Recognition of a Corynebacterium DUF4259 protein by a helical minibinder

The target is a DUF4259 domain-containing protein from Corynebacterium, or possibly one domain of it. Its site is a mostly helical surface, with some loop residues, where aspartates and glutamates lie among nonpolar side chains.

Target sequence: MSSWDEDIFADEANVDFLDELADLEDEEIVAAVDDACALAVSGEAQTEEEQRNALAAATIAAIWAGAPFSAGEVVEDYPFIRDLAGSGSENLNENALELIEGVEEDYDLEPFIEALS

Starting minibinder, 71 residues: SGESRRLVAAFAEISRRMAEGPPDLEEARRQLETLQELKRSPAFPRELRPFLLLLILRVKYAVAEAEAAQQ

Folding the sequences together gives this model.
Amino acid sequence: MSSWDEDIFADEANVDFLDELADLEDEEIVAAVDDACALAVSGEAQTEEEQRNALAAATIAAIWAGAPFSAGEVVEDYPFIRDLAGSGSENLNENALELIEGVEEDYDLEPFIEALS
Amino acid sequence: SGESRRLVAAFAEISRRMAEGPPDLEEARRQLETLQELKRSPAFPRELRPFLLLLILRVKYAVAEAEAAQQ
């Protein structure tokens, strides 16, 4: 069974999301990740695709906060996932944690939860 | 500037329309074309570009849903 980060970053809904993030400048990437999480927490992520984008954003926030990740091939295409380590905020981490804790699939999410806590 | 204000107005109109419910295919395609023009425009405000990204994604999904409904 693949890990959570491998699966969420490979999700078809997240191909466009990650590509669009890669087109932004660093501070805009951080803002977009923050916004995606905040919209989902507030109940404004209206579609399954938006909800999956928010979960990818929350996972990125966890990695920036120090979570381990297994998706090495993804980082080759989207280096900001690794390279912006430490760029998150306490508010982003709070929102990301709420989203990760809501995941109902059977994954080991503790490393991400621990990093966001 | 007048160009920046027009671009922001176009963004805001599409954002408001999307909150009202799903567009039909023809409308969604026009909206996506407009948003891509905003993305390419240097006059579109930098601080709104994360929101522009999220709106582009929402409209792309609306296009895909409308295409599936016509199948």

The binder meets the target mainly through helix 3, with K39 contributing from helix 2. Each variant is made from the running best, initially the starting design, and compared with it. All structures and effects on binding are computed rather than measured, each outcome reflecting how favorably a predicted interface is judged.

1. There is reason to expect that P50M makes binding weaker. The binder's P50, in helix 3, rests against target E28, A31 and A32, whereas the methionine variant has no reliably predicted pose. A compact ring may fit these small alanines better than a long side chain does. Proline stays.

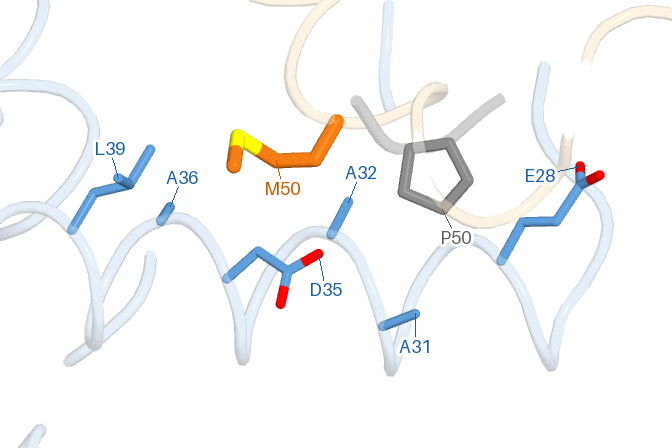
P50M near target E28, A31, A32 and D35, with the old side chain in gray, the new one in orange and target residues in blue. Throughout, dashed lines are the polar contacts of just the one model drawn; a bond that most other predictions lack is treated as absent in the text.

2. Benchmarked against the running best, the P50K variant ranks far lower for predicted binding. Proline's packing against target E28, A31 and A32 gives way to an uncertain placement of the binder. Although lysine complements the nearby acids in charge, that apparently cannot make up for losing the compact ring. The starting design stands.

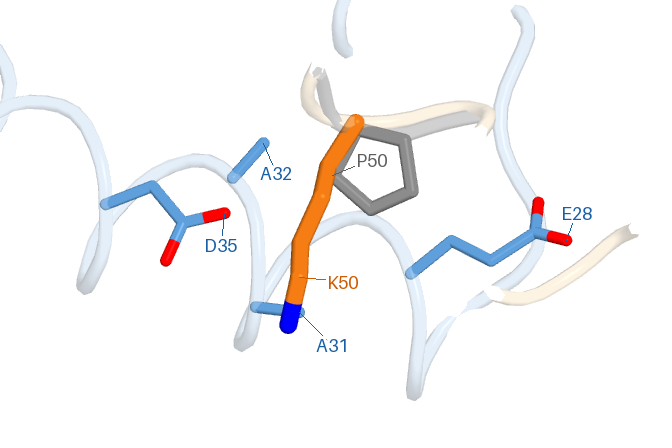
P50K laid onto the earlier pose, beside target E28, A31, A32 and D35.

3. With R58D, modelled binding deteriorates sharply. From helix 3, R58 forms a salt bridge with target E50 and a hydrogen bond to the backbone of target loop residue E44. Aspartate yields no dependable pose, plausibly because it lacks arginine's reach and hydrogen-bond donors and brings negative charge to an acidic patch. Arginine is kept.

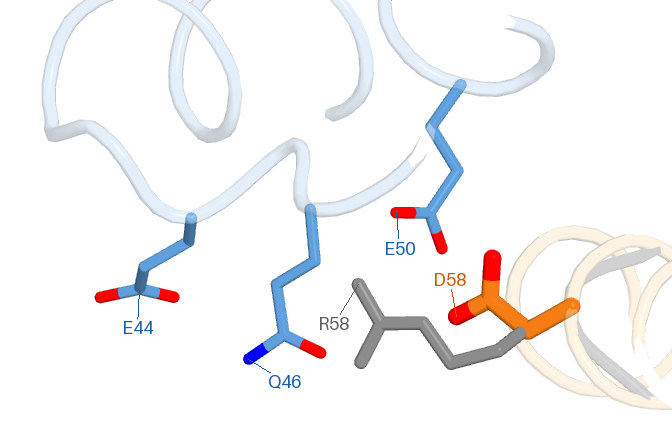
R58D laid onto the earlier pose, beside target E44, Q46 and E50.

4. Variant A12E is predicted to be strongly affinity-enhancing. Neither alanine nor glutamate at this helix 1 position keeps contact with the target, but the binder's Y61 gains packing against target E50 and N53. The effect seems indirect, perhaps arising through the binder's own fold, and the contacts do not establish its cause. A12E is carried forward.

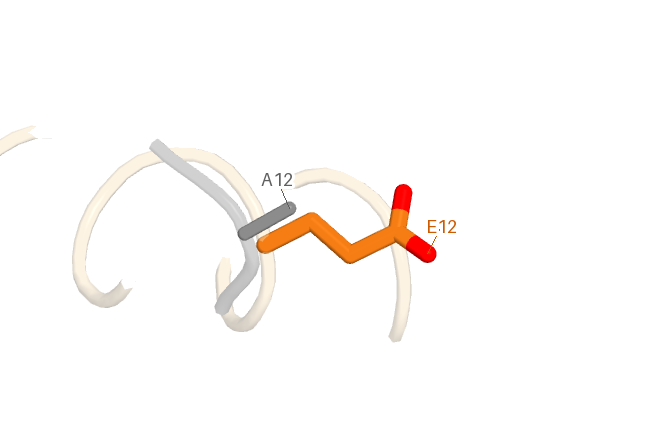
A12E, with no target residue close enough to be drawn.

5. The computed outcome of L25S is a greatly destabilized complex. Binder position 25, in helix 2, has no lasting target contact before or after, so the contacts offer no explanation. One possibility is that leucine supports the binder's internal packing as a small, polar serine cannot. Leucine stays.

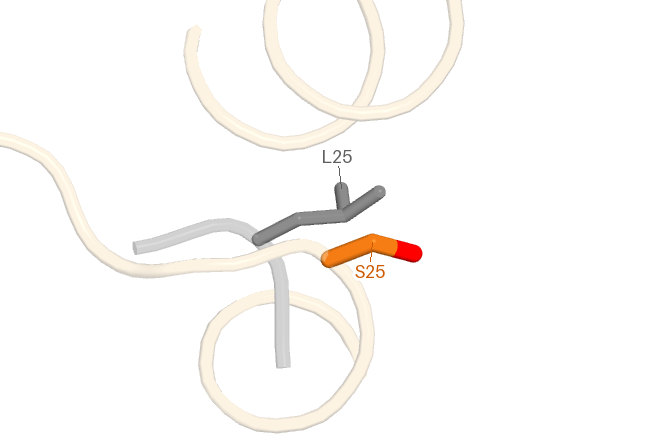
L25S, with no target residue near enough to appear.

6. R49E can be expected to make binding much weaker. The binder's R49, in helix 3, lies against target E28, while the glutamate variant cannot be placed with confidence. Repulsion between the new carboxylate and that target acid is a reasonable inference. The running best keeps R49.

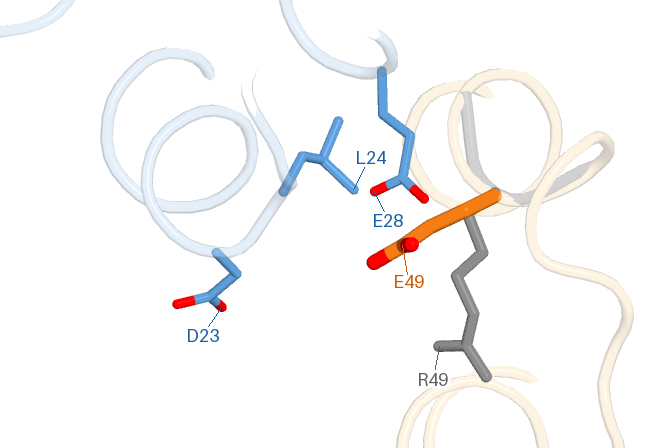
R49E laid onto the earlier pose, beside target D23, L24 and E28.

7. Against the running best, Y61N ranks far lower for predicted binding. In helix 3, Y61 packs against target E49, E50 and N53, and hydrogen-bonds to target N53 and the backbone of A13. Asparagine retains only the packing with E49. The position seems to need a broad ring with a polar tip, and tyrosine is kept.

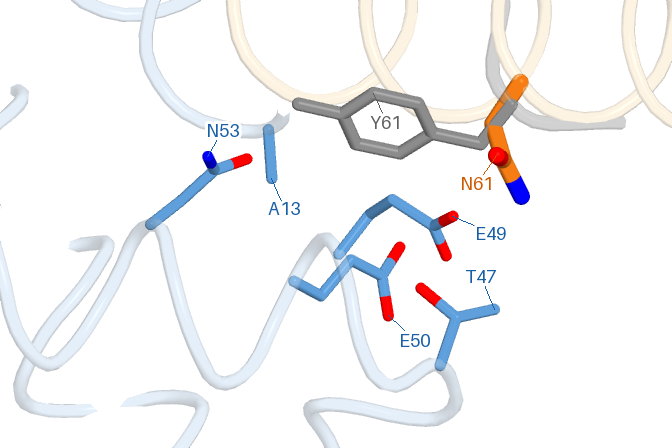
Y61N among target A13, T47, E49, E50 and N53.

8. With A64K, modelled binding improves greatly. Alanine at this helix 3 position makes no persistent target contact, but lysine reaches target D16 and forms a salt bridge. Elsewhere, binder R58 gains a hydrogen bond to target Q46, and binder F51 loses its packing against target D35. The new charge pair probably helps by extending the interface. A64K joins A12E in the running best.

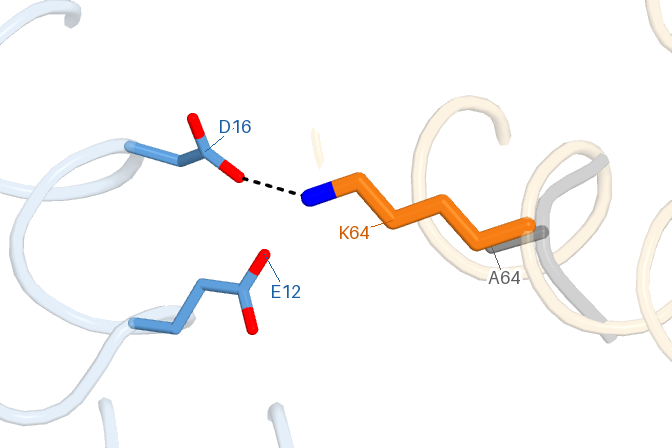
A64K beside the target's E12 and D16.

9. Variant L57R is predicted to be strongly affinity-lowering. The binder's L57, in helix 3, sits against target D16, F17 and E20, and no convincing pose emerges with arginine. Despite the flanking acids, this spot probably calls for nonpolar packing against the phenylalanine ring and the carbon portions of its neighbors. Leucine remains.

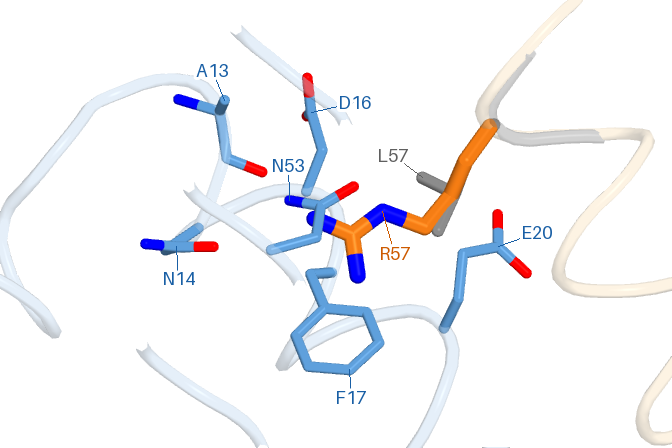
L57R laid onto the earlier pose, near target D16, F17, E20 and N53.

10. The computed outcome of L57F is a much less stable complex. Phenylalanine touches target D16, F17 and E20, as leucine does, and binder F51, K60 and Y61 gain contacts with target D35, D16 and T47, respectively. However, binder R58 loses its hydrogen bonds to target E44 and Q46, and binder K39 its packing against target D23. The bulkier ring may unsettle these other interactions, and the mutation is dropped.

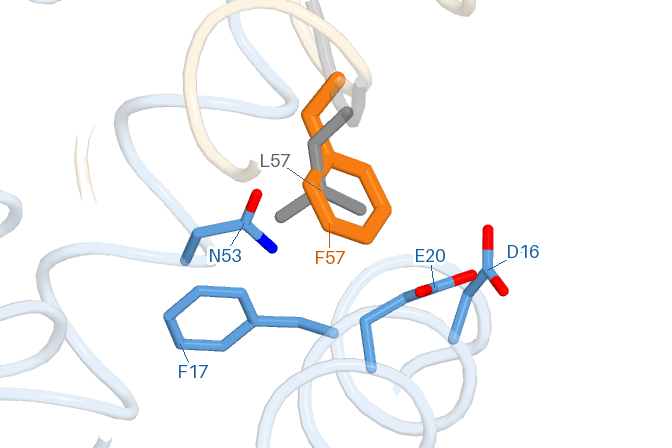
L57F beside target D16, F17, E20 and N53.

11. There is reason to expect that L53F weakens binding. From helix 3, L53 nestles among target F17, E20, L21 and L24. Phenylalanine keeps these partners and adds target A32, while binder I56 and K60 gain packing against target E20 and D16. Yet binder R49 and P50 both part from target E28, and P50 also from A31, suggesting that the larger side chain fits at its neighbors' expense. Leucine stays.

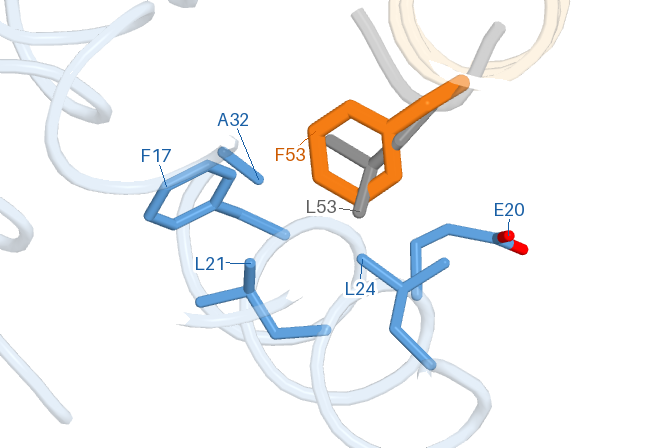
L53F among target F17, E20, L21, L24 and A32.

12. Compared with the running best, K39L ranks far lower for predicted binding. The binder's K39 reaches from helix 2 to form salt bridges with target E20 and D23, also packing against the latter. Leucine cannot pair with either charge, which may explain why the variant's pose is uncertain. Lysine is retained.

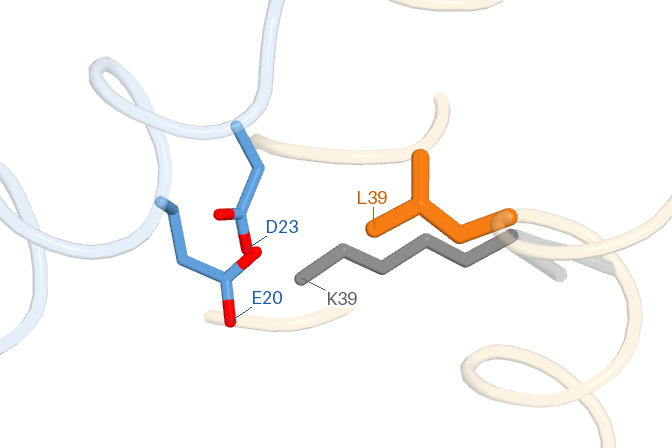
K39L laid onto the earlier pose, beside target E20 and D23.

13. With P50K, now on the A12E+A64K background, modelled binding deteriorates steeply. The pose shifts, and lysine lies against target D35 instead of E28, A31 and A32. Binder R46 loses its salt bridge to target E28, and binder R49 its packing there. In helix 2, Q36 and K39 gain hydrogen bonds to target E20, and K39 trades packing against target D23 for L24. These gains apparently do not replace the fit around proline, which stays.

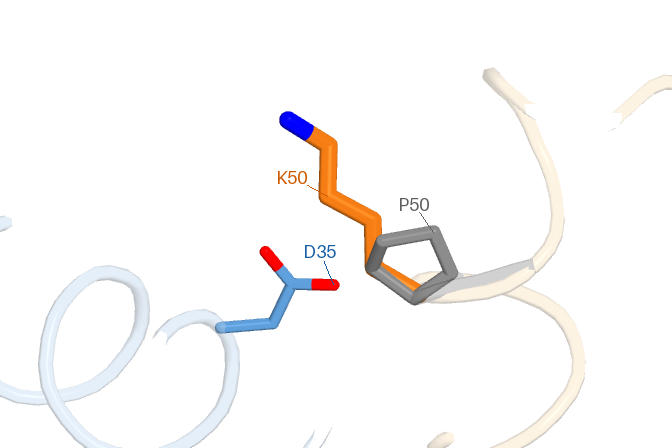
P50K beside target D35, with the old binder laid onto the new pose.

14. Variant R58A is predicted to lower affinity greatly. The binder's arginine hydrogen-bonds to target Q46 and the E44 backbone and pairs with target E50. Alanine holds no target contact, and the binder adopts a different pose. Since a neutral replacement also fares badly, the R58D result probably reflects lost arginine interactions as well as any repulsion. R58 is kept.

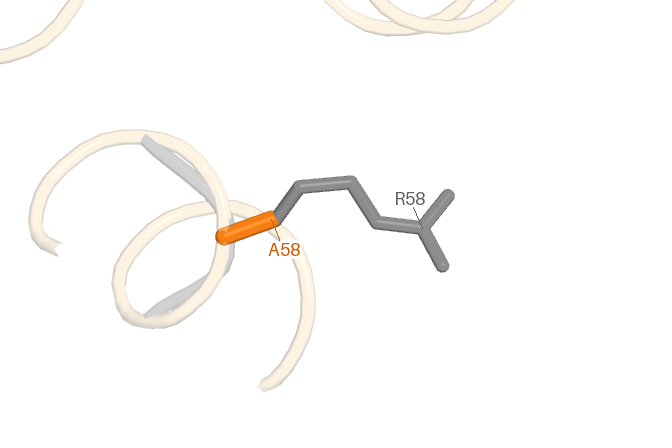
R58A, with the old binder laid onto the new pose and no target residue close enough to be drawn.

15. The computed outcome of Y61D is a severely destabilized complex. Tyrosine's contacts with target A13, E50 and N53 disappear, leaving aspartate against the like-charged target E49. Binder K60 gains a salt bridge to target D16, but binder L54 loses packing against target A36, and R58 its hydrogen bond to target Q46. As with Y61N, losing the ring is the likely cost, here perhaps compounded by repulsion. Tyrosine remains.

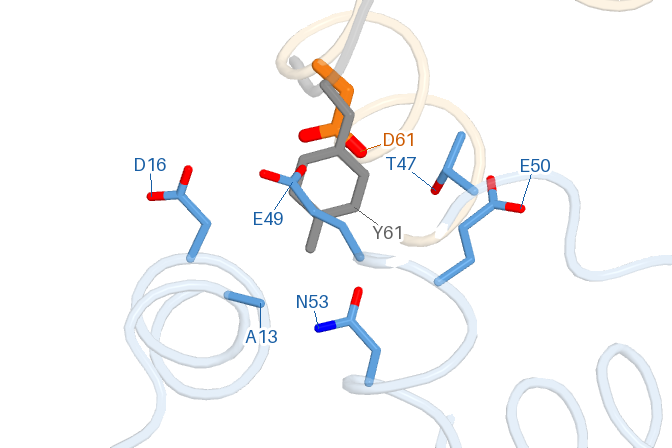
Y61D near target A13, E49, E50 and N53.

16. L57P can be expected to make binding far weaker. Leucine's packing against target D16, F17 and E20 is replaced by no trustworthy pose. Proline lacks a backbone hydrogen-bond donor and may distort helix 3 here. Together with L57R and L57F, this suggests a need for a medium-sized, nonpolar residue that suits a helix. Leucine stays.

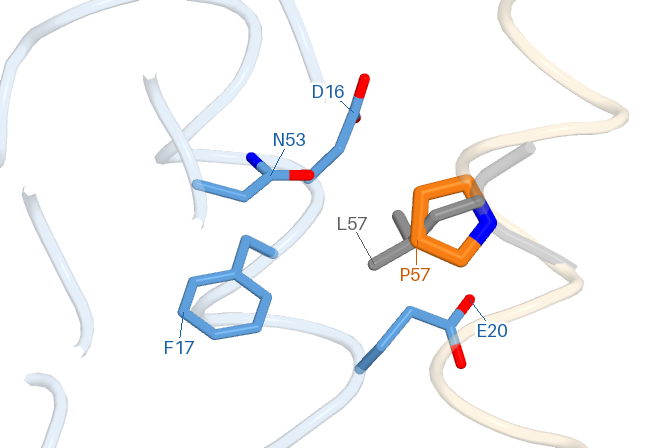
L57P laid onto the earlier pose, beside target D16, F17, E20 and N53.

17. Benchmarked against the running best, F51K ranks higher for predicted binding. The binder's F51, in helix 3, only grazes target D35, whereas lysine forms a salt bridge with it. Binder R58 also gains packing against target E50. A positive side chain probably suits this carboxylate better than a loosely engaged aromatic ring. F51K is carried forward.

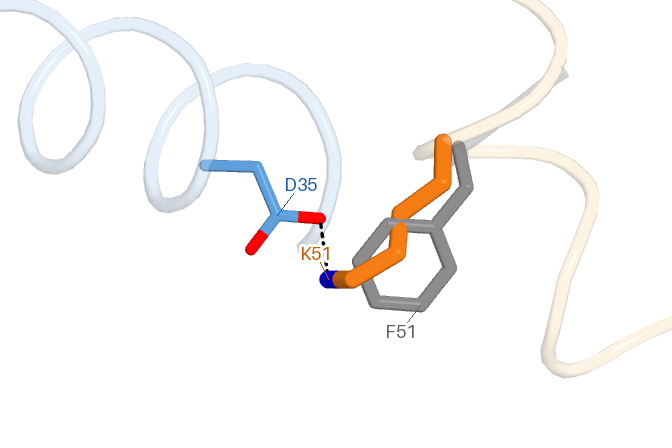
F51K beside target D35.

The best design overall is A12E+F51K+A64K, which ranks far above the start for predicted binding and has a confidently modelled interface.

Final sequence: SGESRRLVAAFEEISRRMAEGPPDLEEARRQLETLQELKRSPAFPRELRPKLLLLILRVKYAVKEAEAAQQ

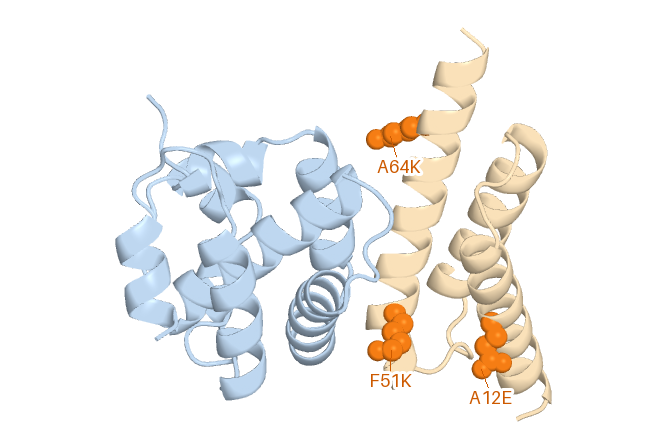
The final complex, with the target in pale blue, the binder in pale orange and side chains that differ from the start as orange spheres.

Against this target, the predictions favor a closely fitted nonpolar strip on helix 3, surrounded by positive charge. In the strip, compact P50 meets target A31 and A32, while leucines at binder positions 53 and 57 cover the patch around target F17. Binder L54 lies against target D35 and A36 but is not varied. Position 61 favors tyrosine, which offers both packing and hydrogen bonds around target A13 and N53.

Around the strip, long basic side chains are preferred. Binder K39 pairs with target E20 and D23, K51 with D35, and K64 with D16, while R49 rests against E28 and R58 engages both E50 and the loop at E44 and Q46. Binder R46 and K60 also form salt bridges, though no variant tests them. Away from the interface, the binder does better with glutamate at 12 and leucine at 25, for reasons the contacts leave open.

The predictions argue against acids at binder positions 49, 58 and 61, removing the charge at 39 or 58, shrinking 61, long side chains at 50, phenylalanine at 53 or 57, and proline at 57. Added positive charge is favored where an underused position can reach a target acid, as at 51 and 64, and disfavored where it replaces close packing, as at 50 and 57.